Mutating a nanobody against the heme response regulator HssR

Target, HssR from Bacillota: MILTYKEFSLLACLMENAGRAFTREQLLETVWGYDYEGGTRTVDVHVQTLRTKLGESGRFIETVRGVGYRFGE

Starting nanobody (both chains numbered sequentially): QVQLQESGGGLVQAGGSLRLSCAASGSDVFRYFAGWYRQAPGKLRELVAAILGNGAIGYADSVKGRFTISRDNAKNTVYLQMNSLKAEDTAVYYCNAMTLRSGRPDSYWGQGTQVTVSS

Backbone model:
């Protein structure tokens, strides 16, 4: 099983900034790029996929209500 | 107490290969997540390769096709095989494990091993 480039990039962004909450818009810009035309739902789908691939460690990716996502410390 | 110890770094010529190892003591910490990061002077720390608890593997674009992460659960050890090394790969390489303790995420780091690639 291999992570896609976007799945890995999203994971890397969150892990490298553990404890920092990102909005979906910030994650979209950082991982997909400033000129990406898709919506922020793409971020939600990738987080869901990452959580599944992480198994029990999916708990490290936290939803921050009203904000977006962060990697837990 | 979990401790991570990297080894296998050193000086190598461009185009050469190195194999890094990271041995964990204390518990079965690599079964959940293992990662290799690197940090060059004046640069941000970068996640280079990761292997997840379910066996999924990911690489940074800058190393894909050249580096291979693997895990030996019986030895509680994670490896990074680095081939076709470039000067840009010069950095301190850190291994990282993540686990849940009492339902909380927890993270462990090695002290790092220097990799220097000369041209």
């Amino acid at each position: 099983m291999i992570l896609t480039y976007k799945e890995f990039s999203l994971l890397a962004c969150l892990m490298e900034n553990a404890g920092r909450a990102f909005t979906r818009e910030q994650l979209l810009e950082t991982v997909w790029g400033y000129d990406y035309e898709g919506g922020t739902r793409t971020v939600d789908v990738h987080v869901q996929t990452l959580r599944t691939k992480l198994g029990e460690s999916g708990r490290f990716i936290e939803t921050v209500r009203g904000v977006g996502y962060r990697f837990g410390e | 107490q979990v401790q991570l110890q990297e080894s296998g770094g050193g000086l190598v010529q461009a185009g050469g290969s190195l194999r890094l190892s990271c041995a964990a003591s204390g518990s079965d910490v690599f079964r959940y997540f293992a990662g290799w990061y690197r940090q060059a002077p004046g640069k941000l720390r970068e996640l280079v390769a990761a292997i997840l608890g379910n066996g999924a593997i990911g690489y940074a674009d800058s190393v894909k096709g050249r580096f291979t992460i693997s895990r030996d659960n019986a030895k509680n050890t994670v490896y990074l095989q680095m081939n076709s090394l470039k000067a840009e790969d010069t950095a301190v390489y850190y291994c990282n494990a993540m686990t849940l303790r009492s339902g909380r995420p927890d993270s462990y780091w090695g002290q790092g091993t220097q990799v220097t690639v000369s041209s």

All structures here are computed models, so every effect on binding is a prediction rather than a measurement.

Step 1. The starting nanobody received Y32->N in CDR1, A56->T in CDR2 and M98->R in CDR3. Y32 had rested on target E56, with a backbone hydrogen bond to target S57. A56 had touched target M1, and M98 target M15, F60 and F71. Predicted affinity increased greatly, and this became the parent. N32 kept the backbone bond and met target F60, while T56 added target L3 and a hydrogen bond to the target K53 backbone. R98 covered the same hydrophobic patch as methionine, probably with its aliphatic stem. Any of these mutations could have driven the gain.

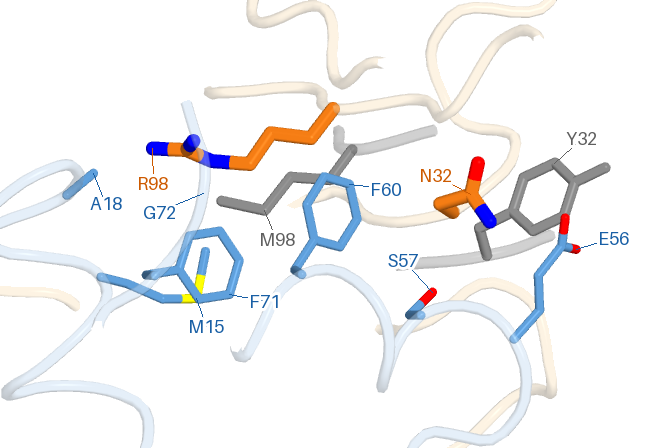
M98->R and Y32->N near target M15, S57, F60 and F71, with old side chains gray, new ones orange and target residues blue. Only one of the repeated predictions is pictured each time, with dashes for its possible hydrogen bonds; only those that persist from model to model count as bonds in the text.

Step 2. F33->M in CDR1 came with R98->L. Both old residues had packed against target M15, and R98 also against target F60 and F71. Predicted binding was weaker. M33 still reached target M15, but L98 retained only the aromatics, suggesting that leucine was too short to span the patch.

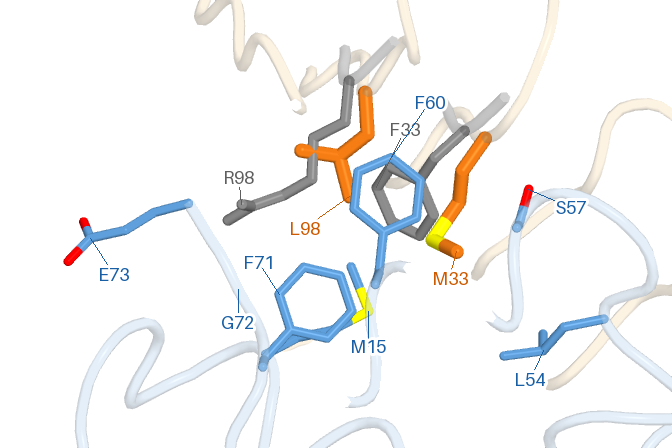
R98->L and F33->M beside target M15, F60 and F71.

Step 3. R98->N alone replaced the side chain lying across target M15, F60 and F71. It ranked far lower than the parent. N98 also fell short of target M15, and a short polar amide is probably a poor cover for such a greasy surface.

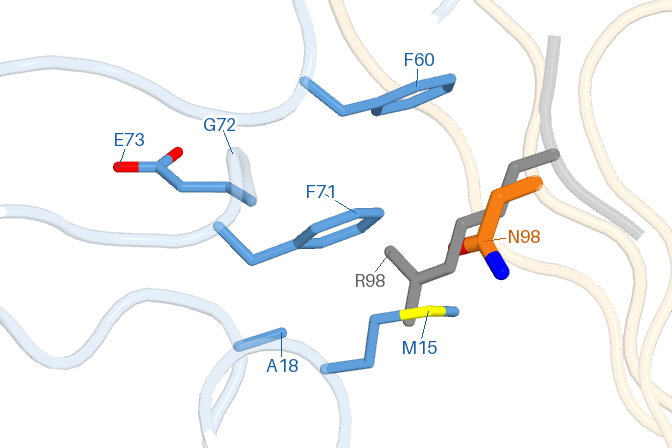
R98->N with target M15, F60 and F71.

Step 4. G53->S and Y59->R in CDR2 were combined with T99->S in CDR3. The old residues had only grazed target S57, F8 and F60, respectively. Predicted affinity decreased sharply. The replacements stayed peripheral, but binder R31 lost its salt bridge to target E56. Replacing glycine may have disturbed the neighboring loops, though the contacts identify no single cause.

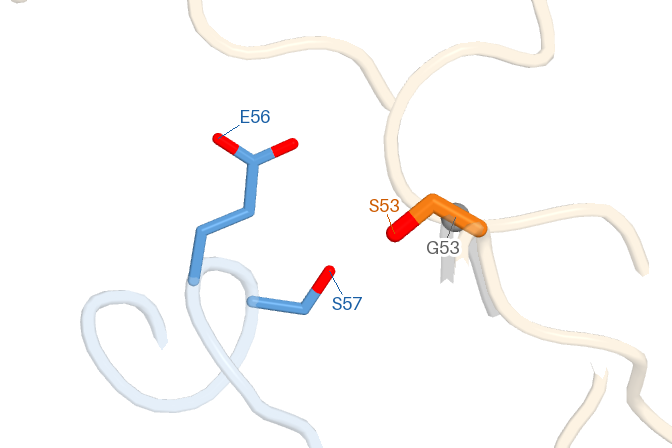
G53->S next to target E56 and S57.

Step 5. The mutations were R31->S in CDR1 and G58->F and Y59->F in CDR2. R31 had paired with target E56, G58 had skimmed target L3 and F8, and Y59 had brushed target F8. The variant badly underperformed in silico. S31 and F59 made no stable contact. F58 settled on target F8, A12 and M15, while framework L47 lost target F8, A12 and its backbone hydrogen bond to target E16. The new ring apparently displaced L47 from that helix, and the missing salt bridge may have added to the cost.

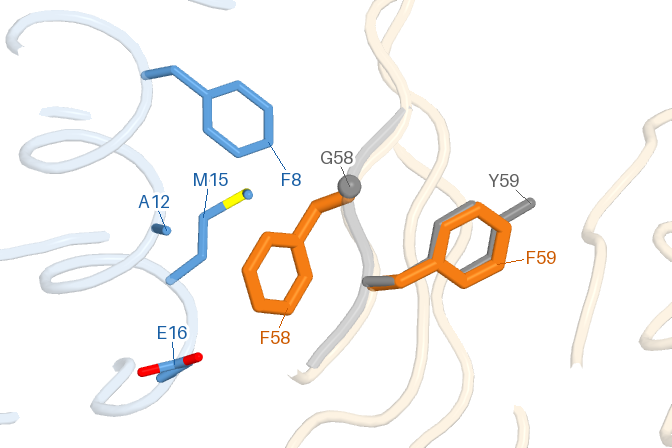
G58->F and Y59->F near target F8, A12, M15 and E16, with the old binder overlaid on the new pose.

Step 6. G55->V in CDR2 joined R98->F and P105->R in CDR3. G55 had lightly touched target M1, R98 had covered target M15, F60 and F71, and P105 had sat on target F60 and E73. Predicted binding was much weaker. F98 kept the patch, R105 lay on target F60 and F71, and V55 made a main-chain hydrogen bond with target M1. However, binder N32 lost its hold on target S57 and F60, and binder N54 its bond to the target K53 backbone. Those losses may have outweighed the additions.

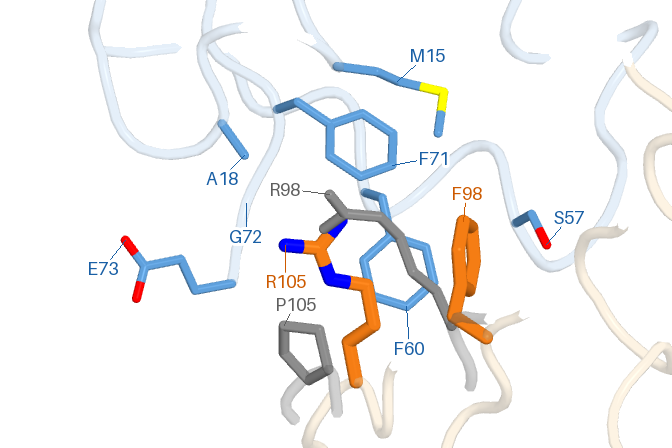
R98->F and P105->R around target M15, F60, F71 and E73.

Step 7. CDR2 took L52->I and G55->D, where L52 had packed against target L54 and G55 had grazed target M1. The pair was expected to hurt binding. I52 added target L11, and D55 bonded to the target M1 backbone, but binder N54 again lost target K53. Both replacements of G55 so far had coincided with that loss, hinting that the turn relied on glycine's flexibility.

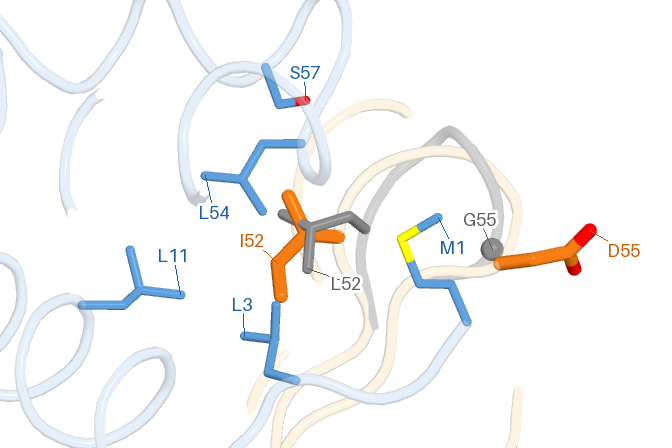
L52->I and G55->D with target M1, L11 and L54.

Step 8. P105->K changed only the CDR3 proline resting on target F60 and E73. Predicted affinity increased, making this the new parent. K105 kept those contacts, added target G72 and formed a salt bridge with E62 on a target strand. Lysine probably suited the site because its stem could lie on the aromatic ring while its charge reached the acid.

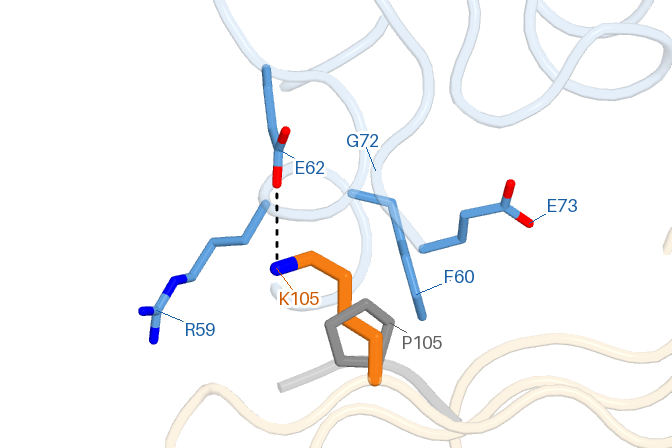
P105->K among target F60, E62, G72 and E73.

Step 9. K105->Q swapped the lysine that had paired with target E62 and packed on target F60, G72 and E73. This ranked lower. Q105 made a neutral hydrogen bond to target E62 and lost target E73, supporting the idea that the positive charge mattered.

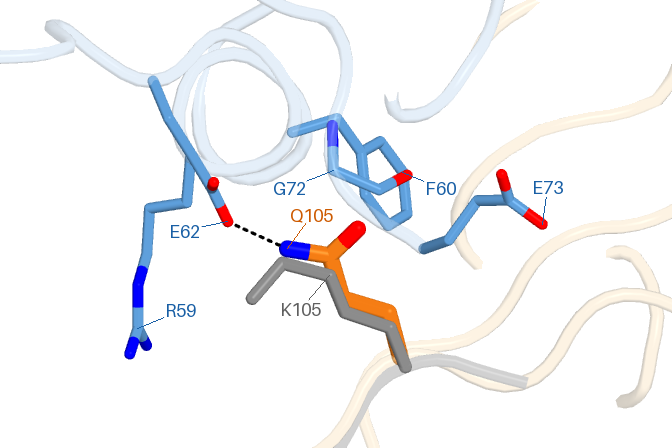
K105->Q beside target F60, E62, G72 and E73.

Step 10. N32->R, G55->D and R98->K went in together. N32 had hydrogen-bonded to target S57 and touched target F60, G55 had skimmed target M1, and R98 had spanned target M15, F60 and F71. Predicted affinity decreased steeply. K98 and D55 had the same partners as their predecessors. R32 formed a salt bridge with target E56 but lost target F60 and the side-chain bond to target S57, while binder R31 lost its own bridge. The adjacent arginines may have competed for the acid, although the other mutations cannot be excluded.

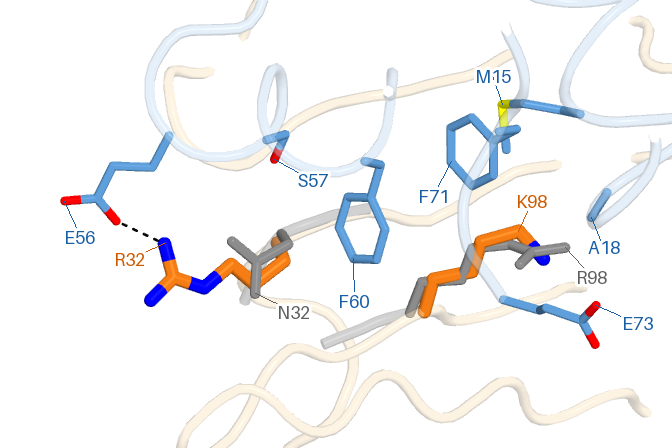
R98->K and N32->R near target M15, E56, S57, F60 and F71.

Step 11. L52->F in CDR2 was paired with D106->Y in CDR3. L52 had touched target L54, whereas D106 had no lasting contact. The variant outperformed the parent in silico and replaced it. F52 reached target L11, L54 and S57, plausibly filling the space between helices better than leucine. Framework Y37 also met target E16, and binder N32 and L100 engaged target E56. Y106 stayed off the target, but an indirect contribution, such as removing a negative charge, remained possible.

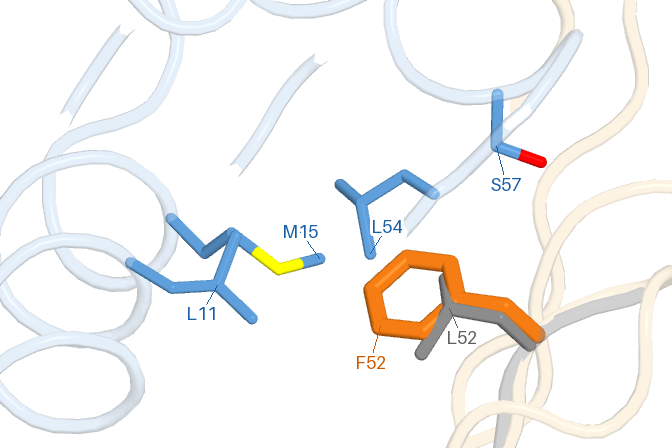
L52->F with target L11, L54 and S57.

Step 12. I57->V and G58->E altered neighboring CDR2 residues. I57 had made main-chain hydrogen bonds with target M1 and L3, and G58 had sat just within reach of target L3 and F8. The design ranked far lower. No reliable pose emerged, so its contacts were unknown. A charged side chain at this snug, hydrophobic spot was a plausible cause.

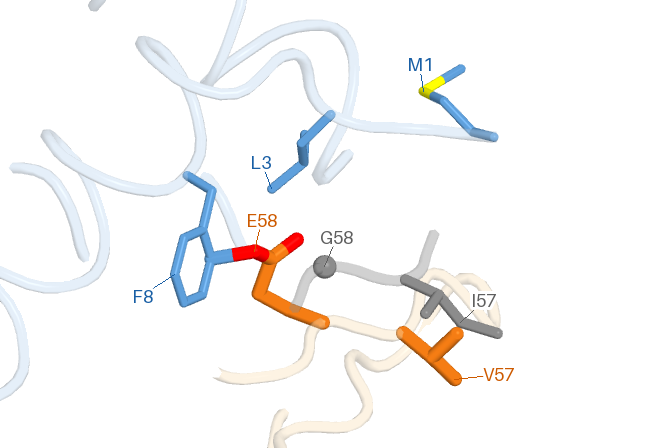
G58->E and I57->V near target M1, L3 and F8.

Step 13. F33->M, this time alone, replaced the ring touching target M15. Predicted binding was essentially unchanged, and the parent was kept. M33 maintained the contact, so a flexible hydrophobic residue seemed adequate, which pointed to R98->L as the likelier problem in step 2. Binder R98 lost target M15 here without evident penalty, so that contact alone probably did not explain the preference for arginine.

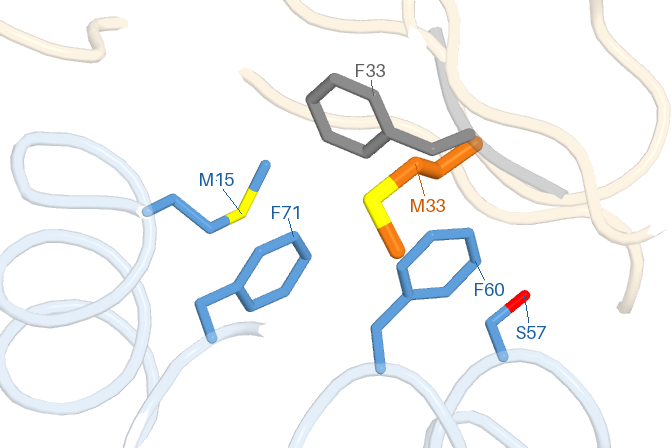
F33->M beside target M15, F60 and F71.

Step 14. F33->Y came with G58->L. F33 had packed on target M15, and G58 had grazed target L3 and F8. The combination was expected to hurt considerably. Y33 added target F60 and F71, and L58 lay against target F8, L11, A12 and M15. Yet framework L47 lost target F8 and A12, and framework Y37 lost target E16. As in step 5, bulk at binder position 58 seemed to push the framework off the helix.

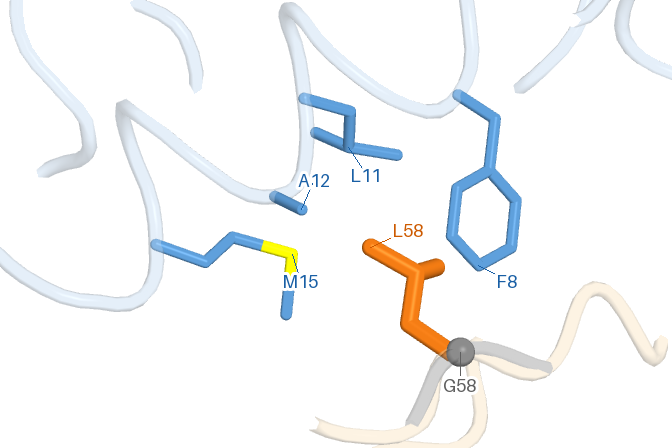
G58->L against target F8, L11, A12 and M15, with the old binder superposed on the new pose.

Step 15. T99->G removed a CDR3 side chain that had only brushed target F60. It ranked about level with the parent and was not adopted. G99 remained marginal, and binder N32 and Y37 shed some contacts at no clear cost, suggesting that the threonine contributed little.

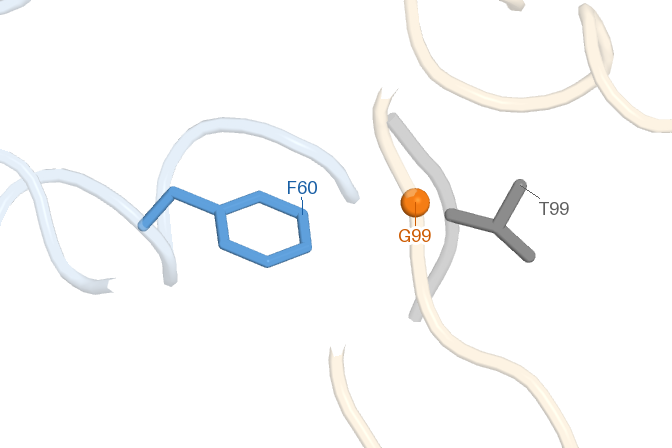
T99->G next to target F60.

Step 16. Y59->F accompanied R98->S and L100->M. Y59 had skimmed target F8, R98 had covered target M15, F60 and F71, and CDR3's L100 had packed on target E56, R59 and F60. Predicted affinity decreased. F59 stayed peripheral, S98 scarcely reached target F60, M100 lost target E56, and binder K105 lost target G72 and E73. Uncovering the hydrophobic patch was the likeliest cause, consistent with step 3.

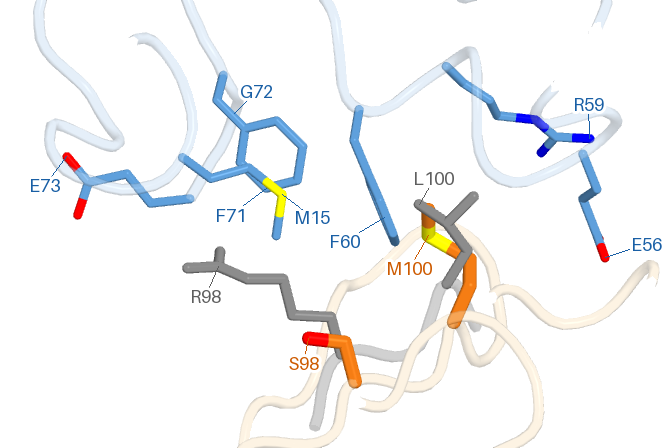
R98->S and L100->M around target M15, E56, R59, F60 and F71.

The best design was the step 11 parent, carrying Y32->N, L52->F, A56->T, M98->R, P105->K and D106->Y. It had a confidently modeled interface and far stronger predicted binding than the start.

Final nanobody: QVQLQESGGGLVQAGGSLRLSCAASGSDVFRNFAGWYRQAPGKLRELVAAIFGNGTIGYADSVKGRFTISRDNAKNTVYLQMNSLKAEDTAVYYCNARTLRSGRKYSYWGQGTQVTVSS

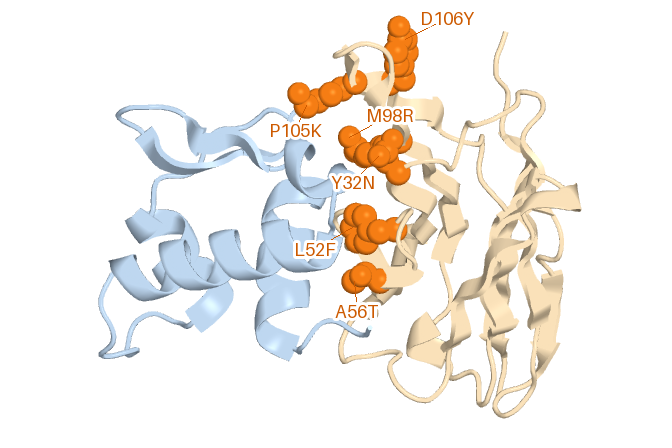
The whole final complex, with the target pale blue, the binder pale orange and side chains that differ from the start as orange spheres.

Against HssR, the predictions favor covering target M15, F60 and F71 with a long side chain at binder position 98, preferably arginine, with phenylalanine or methionine at 33 and leucine at 100 alongside. They favor binder K105 for its reach to target E62 and, less certainly, an aromatic at binder 52 against target L11 and L54. The best models also kept binder N32 on target S57, binder N54 and T56 bonded to the target K53 backbone, and the binder I57 main chain paired with target M1 and L3.

The predictions argue against short side chains at binder 98 and against bulk or charge at 58, where glycine appears to leave room for framework L47 on target F8 and A12. Replacements of binder R31, G53 and G55 also accompanied lower rankings, though none was tested alone. New contacts generally did not pay when they displaced existing ones.